A tyrosine closes the chain of TusB, a sulfurtransferase complex subunit from Zooshikella. That tyrosine ends a strand which, with nearby helices and loops, forms the site for a 77-residue minibinder. All structures and effects here are computed predictions, and none is measured.

Target sequence: MAILHTVNKSAASHPALEQCLATMQADSALLLIENGVLNAINEGLKADQLALLAAQKRLYVLEVDAIARGITQRLLPNTQLVDDSEFVRLCTVFDTVQSWY

Starting binder: MRRRRPRYSIRLSPVRNPLGSRTLRIKLTPVDSDDGITEEEFARILEEAFPDADEDERRFFRRIARILLRRFDLYLQ

The binder lays its second strand along target residues T96 to Y101 and rests its second helix alongside. Edits are always to the binder and are made on the template, the best design so far.

Design 1 carries N17E, R22Q, R25H and F60I. Loop residue N17 touches target W100, strand residues R22 and R25 meet target Y101 and Q98, and helix residue F60 lies against target N8, S99 and Y101. For this variant, the predicted interface is far weaker. No reliable pose emerges, so the loss cannot be traced to one edit.

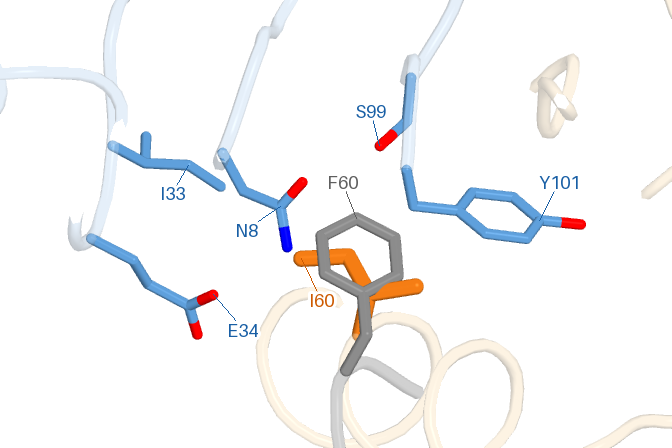
F60I near target N8, S99 and Y101, with the old side chain gray, the new one orange and target residues blue. The close-ups each come from a single predicted structure, whose polar contacts are dashed; the text follows the consensus of the predictions, so the two can differ.

Design 2 makes P6S, in a loop without lasting target contact, and L24P, where the leucine pairs its backbone with target S99 and touches target Y101. Carrying these, the binder is predicted to bind far worse and has no settled placement. Proline lacks a backbone NH, so disrupted strand pairing is the likely cause.

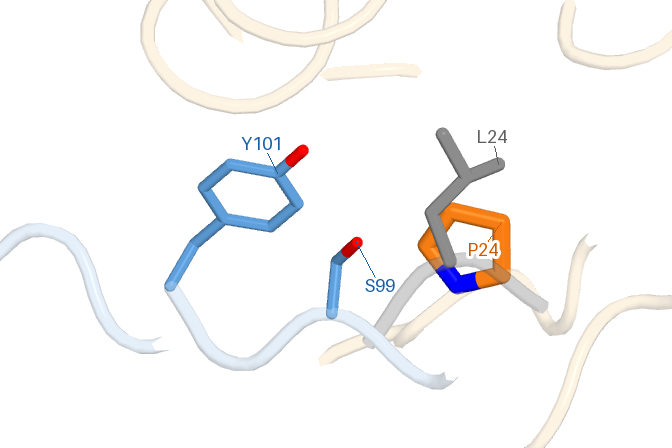
L24P beside target S99 and Y101.

Design 3 combines S21V, K27T, F61H and R71Y. Loop residue S21 hydrogen-bonds to target Q19 and touches target W100, while strand residue K27 bonds to the backbone of target D95. On the helix, F61 meets target Y101, and R71 meets target S85 and V88. The binder is now expected to bind much more readily, and this becomes the template.

V21 nestles among target H14, P15, A16, Q19 and W100, a patch that plausibly suits a small nonpolar group. T27 hydrogen-bonds to target T96, H61 adds a hydrogen bond to target Y101, and Y71 covers target D84, S85 and V88. Any of these could contribute.

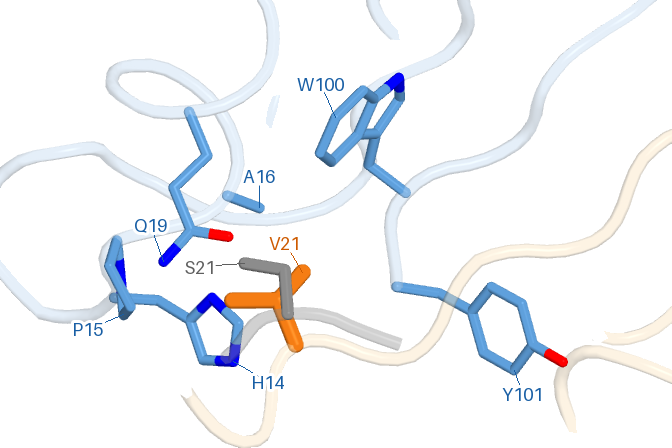
S21V among target H14, P15, A16, Q19 and W100.

Design 4 makes T23V and R25Q on the strand, where T23 rests on target W100 and R25 hydrogen-bonds to target Q98. Predicted binding goes down sharply. V23 still touches that tryptophan and Q25 keeps the bond, but binder N17 loses its hydrogen bond to target Q19 and binder V21 leaves target H14 and P15. The harm may come from this loosened loop.

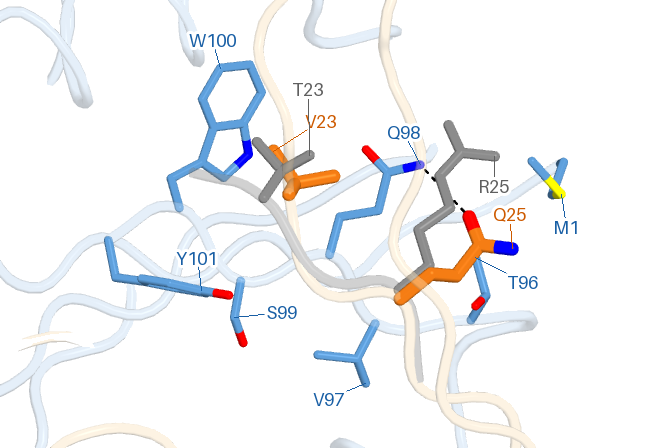
T23V and R25Q opposite target T96, Q98 and W100.

Design 5 brings T23W, F60L, H61V and Y71A. These replace the threonine on target W100, the rings around target Y101 and the tyrosine over target D84, S85 and V88. The set greatly weakens modelled binding. W23 touches target Q98 and W100, but L60 retains only target Y101, V61 has no lasting contact and A71 just grazes target V88. The smaller helix side chains probably leave too much surface uncovered.

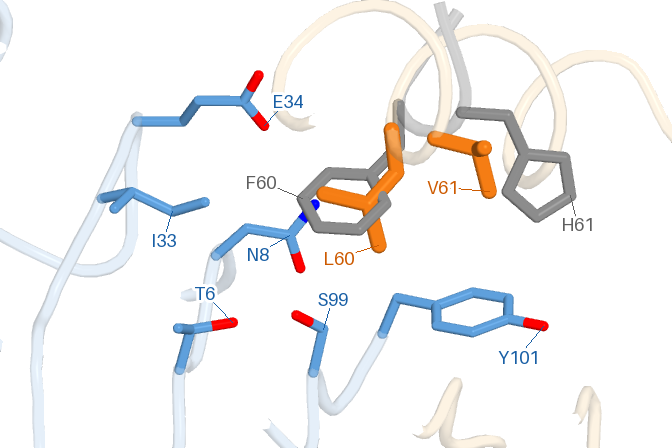
F60L and H61V near target N8, I33, S99 and Y101.

Design 6 pairs T23V, at the contact with target W100, with F60H, where the template's phenylalanine spans target N8, I33, S99 and Y101. The pair badly impairs predicted binding, leaving no dependable pose. T23V is shared with design 4, which casts suspicion on it without isolating it.

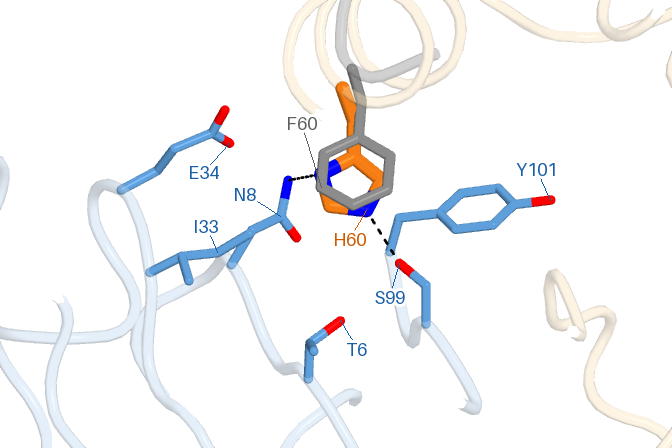
F60H near target N8, I33, S99 and Y101.

Design 7 makes R22K, where the arginine pairs its backbone with target Y101 and leans on it, and D35E, in a loop clear of the target. For this variant, the computed interface is weaker. K22 keeps the same contacts and E35 makes none that last, so the contacts do not explain the decline.

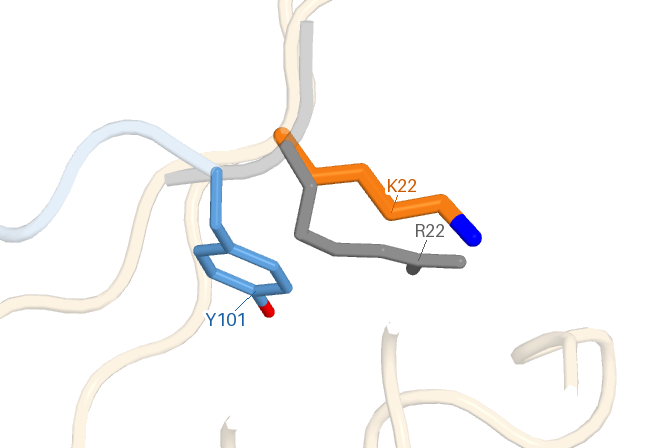
R22K beside target Y101.

Design 8 joins R25Q, at the hydrogen bond to target Q98, with F72L, a loop position resting on target V88 and T92. With these, the binder is predicted to bind worse than the template. L72 keeps both neighbours, while Q25 only brushes target T96, V97 and Q98. Arginine's reach may help, though glutamine does make the bond in design 4.

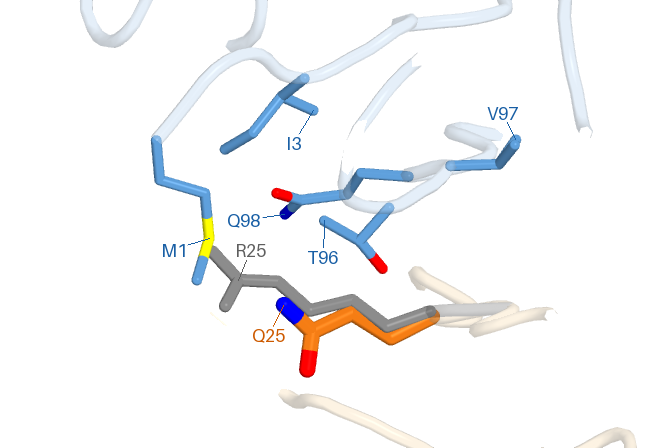
R25Q opposite target T96, V97 and Q98.

Design 9 makes R22Y, beside target Y101, and I67S, where the helix isoleucine sits on target F87. The binder is now expected to bind far less readily, and its placement is uncertain. Serine would offer the target phenylalanine little nonpolar surface, but either edit could be responsible.

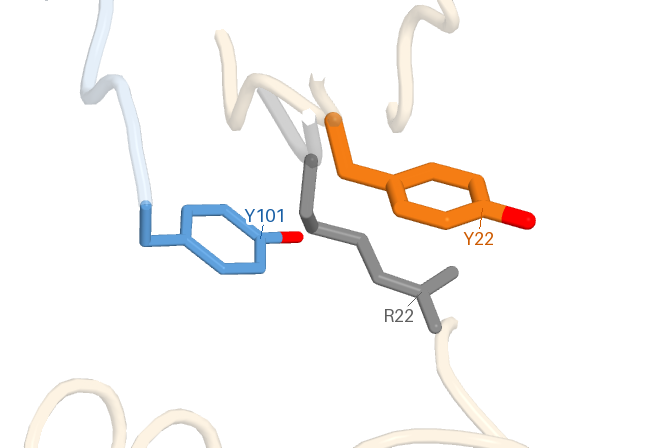
R22Y beside target Y101.

Design 10 carries R22Q and F60Y, changing two residues that touch target Y101 from the strand and the helix. Predicted binding drops steeply, with no trustworthy pose. The added hydroxyl might crowd the space by target N8 and I33, although losing the arginine could matter as much.

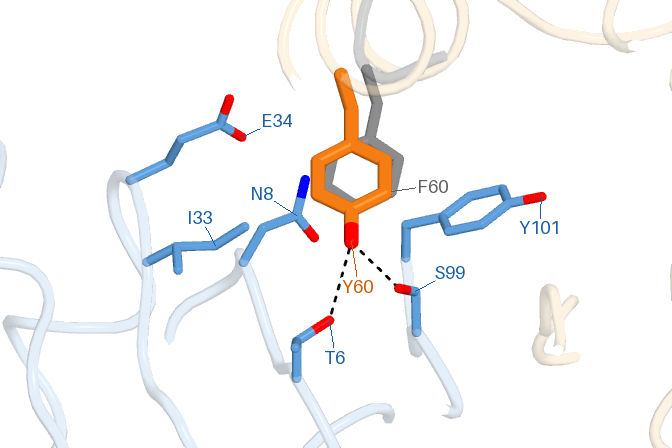
F60Y near target N8, I33, S99 and Y101.

Design 11 makes R22E, R25Y, F50Y and L68R. The strand arginines meet target Y101 and Q98, loop residue F50 grazes target Y101, and helix residue L68 brushes target V88 and C91. These edits weaken modelled binding greatly, and no clear pose remains. A charge at position 68 seems ill suited to those nonpolar neighbours, but it is only one candidate.

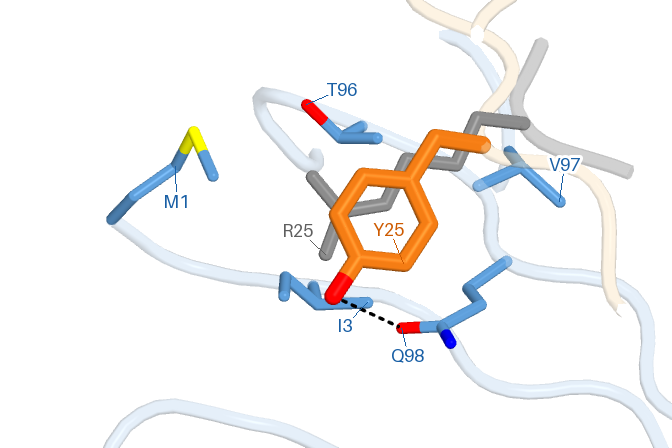
R25Y opposite target T96, V97 and Q98.

Design 12 combines S9A, on the first strand with no lasting target contact, and Y71R, which returns the starting arginine to the spot over target D84, S85 and V88. The pair severely impairs predicted binding. R71 hydrogen-bonds to target S85 and touches target V88 but loses target D84. Since A9 stays off the target, the broad tyrosine ring probably matters, though an effect of S9A on the fold remains possible.

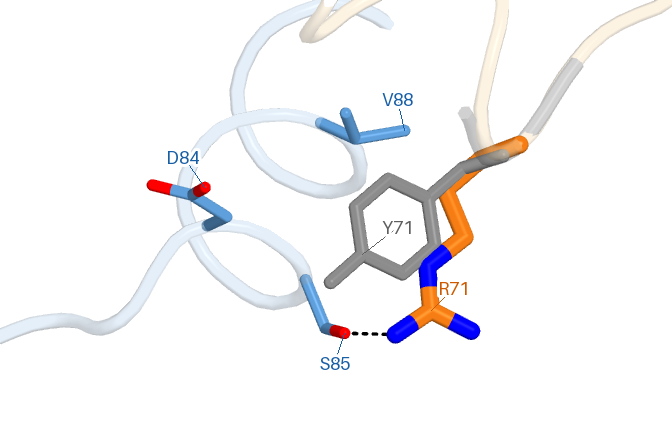
Y71R over target D84, S85 and V88.

Design 13 makes Y8H, L28M, E57R and Y71K. Strand residues Y8 and L28 touch target T92 and C91, helix residue E57 touches target Y101, and Y71 covers the target helix around V88. For this variant, the predicted interface is far poorer and has no defined pose. That fits a preference for tyrosine at position 71 without establishing it.

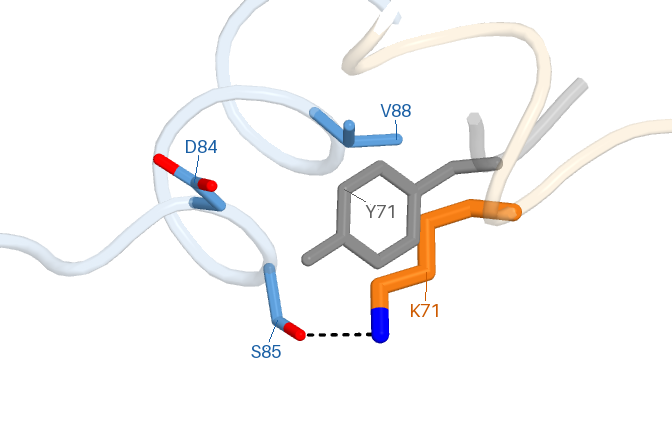
Y71K over target D84, S85 and V88.

Design 14 brings R22L, T23K, R59H and F60L. R22 and T23 meet target Y101 and W100, helix residue R59 forms a salt bridge with target E34, and F60 reaches from target I33 to Y101. Carrying these, the binder is predicted to bind much worse, with no reliable placement. A mostly neutral histidine would be a poor salt-bridge partner, one of several possible costs.

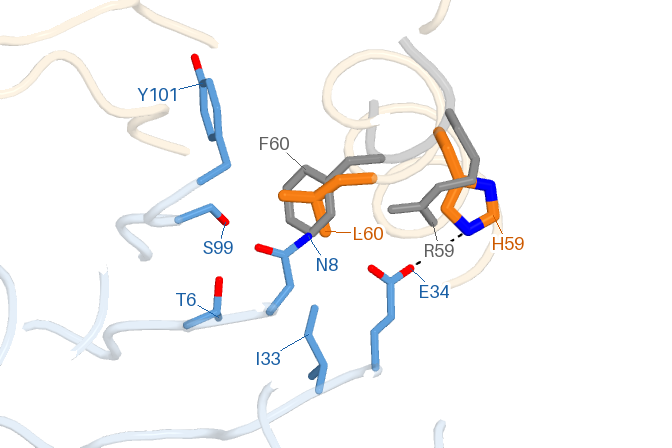
R59H and F60L near target I33, E34 and Y101.

Design 15 makes L19E, L24V, F60L and R63W. Loop residue L19 touches target Q19, L24 and F60 both meet target S99 and Y101, and helix residue R63 forms salt bridges with target E34 and D65. The binder is now expected to bind far less readily. V24 preserves its contacts, but E19 only skims target P15 and L60 keeps just target Y101. W63 finds target I33, L62 and F87, packing that apparently cannot offset the lost salt bridges and other contacts.

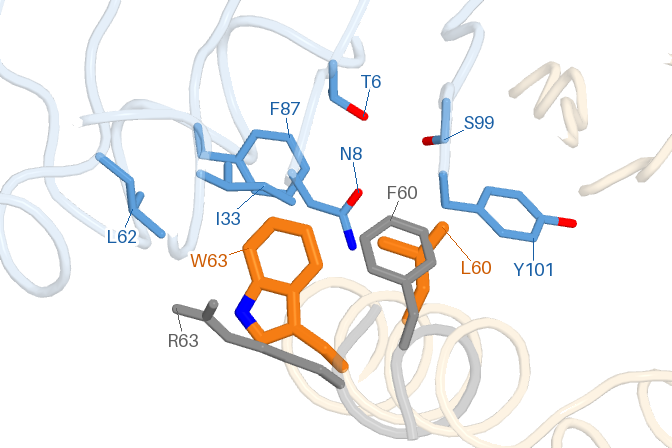
F60L and R63W near target I33, L62, F87 and Y101.

Design 16 makes V31T and D54T, both at loop positions without lasting target contact. Predicted binding goes up substantially, and this becomes the template. Neither threonine engages the target, so contacts offer no explanation. An effect on the binder's own shape is conceivable.

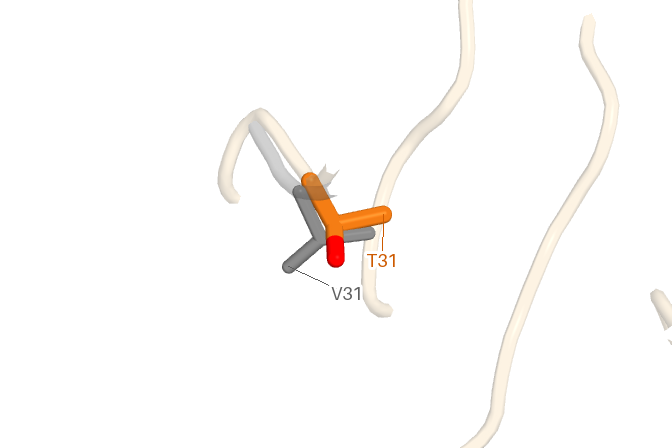
V31T, with no target residue near enough to be drawn.

Design 17 carries L19F, T23S, D56E and F60M. L19 and T23 touch target Q19 and W100, helix residue D56 forms a salt bridge with target K9, and F60 spans target N8, I33, S99 and Y101. The set strongly weakens modelled binding. S23 gains a hydrogen bond to target Q98, but F19 hardly reaches target Q19 and M60 holds only target Y101. E56 loses the salt bridge and approaches target E34, so repulsion may compound the thinner packing.

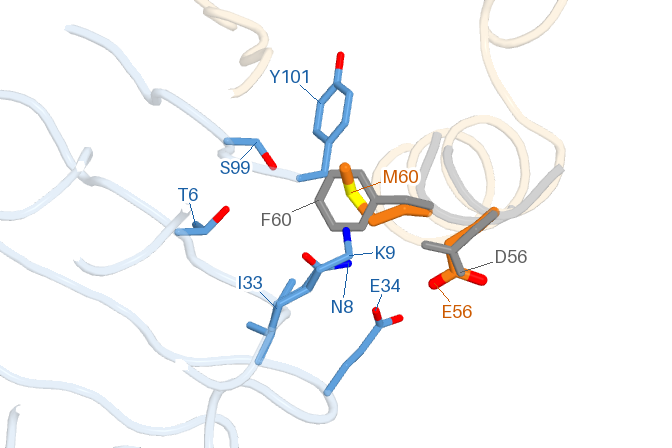
D56E and F60M near target K9, I33, E34 and Y101.

Design 18 pairs R22K and F60H, at the strand and helix positions flanking target Y101. Together they impair predicted binding. K22 keeps its contacts, and H60 hydrogen-bonds to target N8 and S99 but loses target I33. The salt bridge from binder R59 to target E34 also goes. Polar bonds may not replace phenylalanine's packing, though R22K also appears in the weaker design 7.

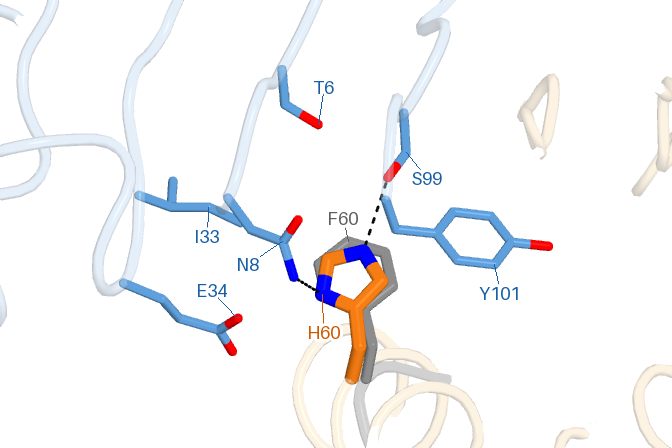
F60H near target N8, I33, S99 and Y101.

Design 19 makes V21E, where the valine sits among target H14, P15, A16, Q19 and W100, and I26L, whose backbone bonds to target T96 and V97. For this variant, the predicted interface is weaker. L26 keeps those bonds, while E21 only skims target H14, P15 and Q19, and binder R22 loses its pairing with target Y101. The charge probably suits the patch poorly and displaces the start of the strand.

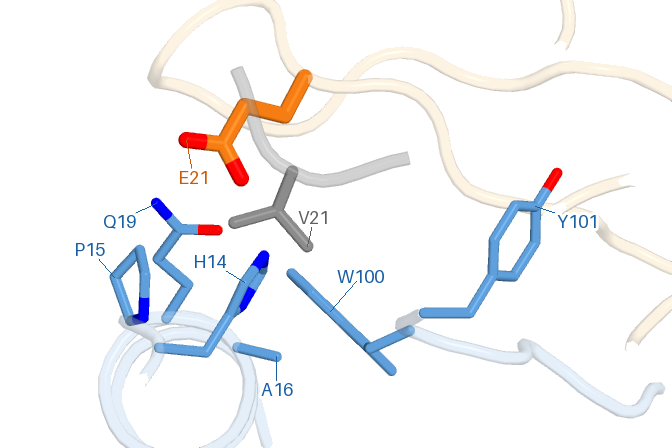
V21E near target H14, P15, Q19 and W100.

The best overall is design 16, which carries S21V, K27T, V31T, D54T, F61H and R71Y. It is predicted to bind far better than the starting binder, and its interface is modelled with confidence.

Final binder: MRRRRPRYSIRLSPVRNPLGVRTLRITLTPTDSDDGITEEEFARILEEAFPDATEDERRFHRRIARILLRYFDLYLQ

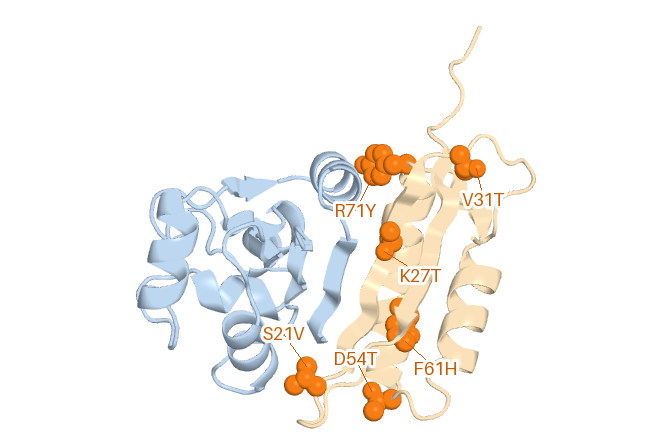
The final complex, with the target pale blue, the binder pale orange and side chains changed from the start as orange spheres.

The predictions favor a binder whose strand pairs through positions 22, 24 and 26 with target Y101, S99 and V97, keeping R22, T23 and R25 as side chains. They favor a small nonpolar residue at 21 against target P15, A16 and W100. On the helix, they favor phenylalanine at 60 between target I33 and Y101, histidine at 61 bonding to that tyrosine, nonpolar residues at 64, 67 and 68 over target F87 and V88, and tyrosine at 71. Binder D56 complements target K9, while binder R59, R63 and R70 meet the acidic target residues E34, D65 and D84. The threonines at 31 and 54 are worth keeping, although their role is unexplained.

The changes to avoid, by these predictions, are proline in the paired strand, a charge at 21, loss of the rings at 60 and 71, and removal of the salt bridges. Every design here combines edits, so each single-position preference remains an inference.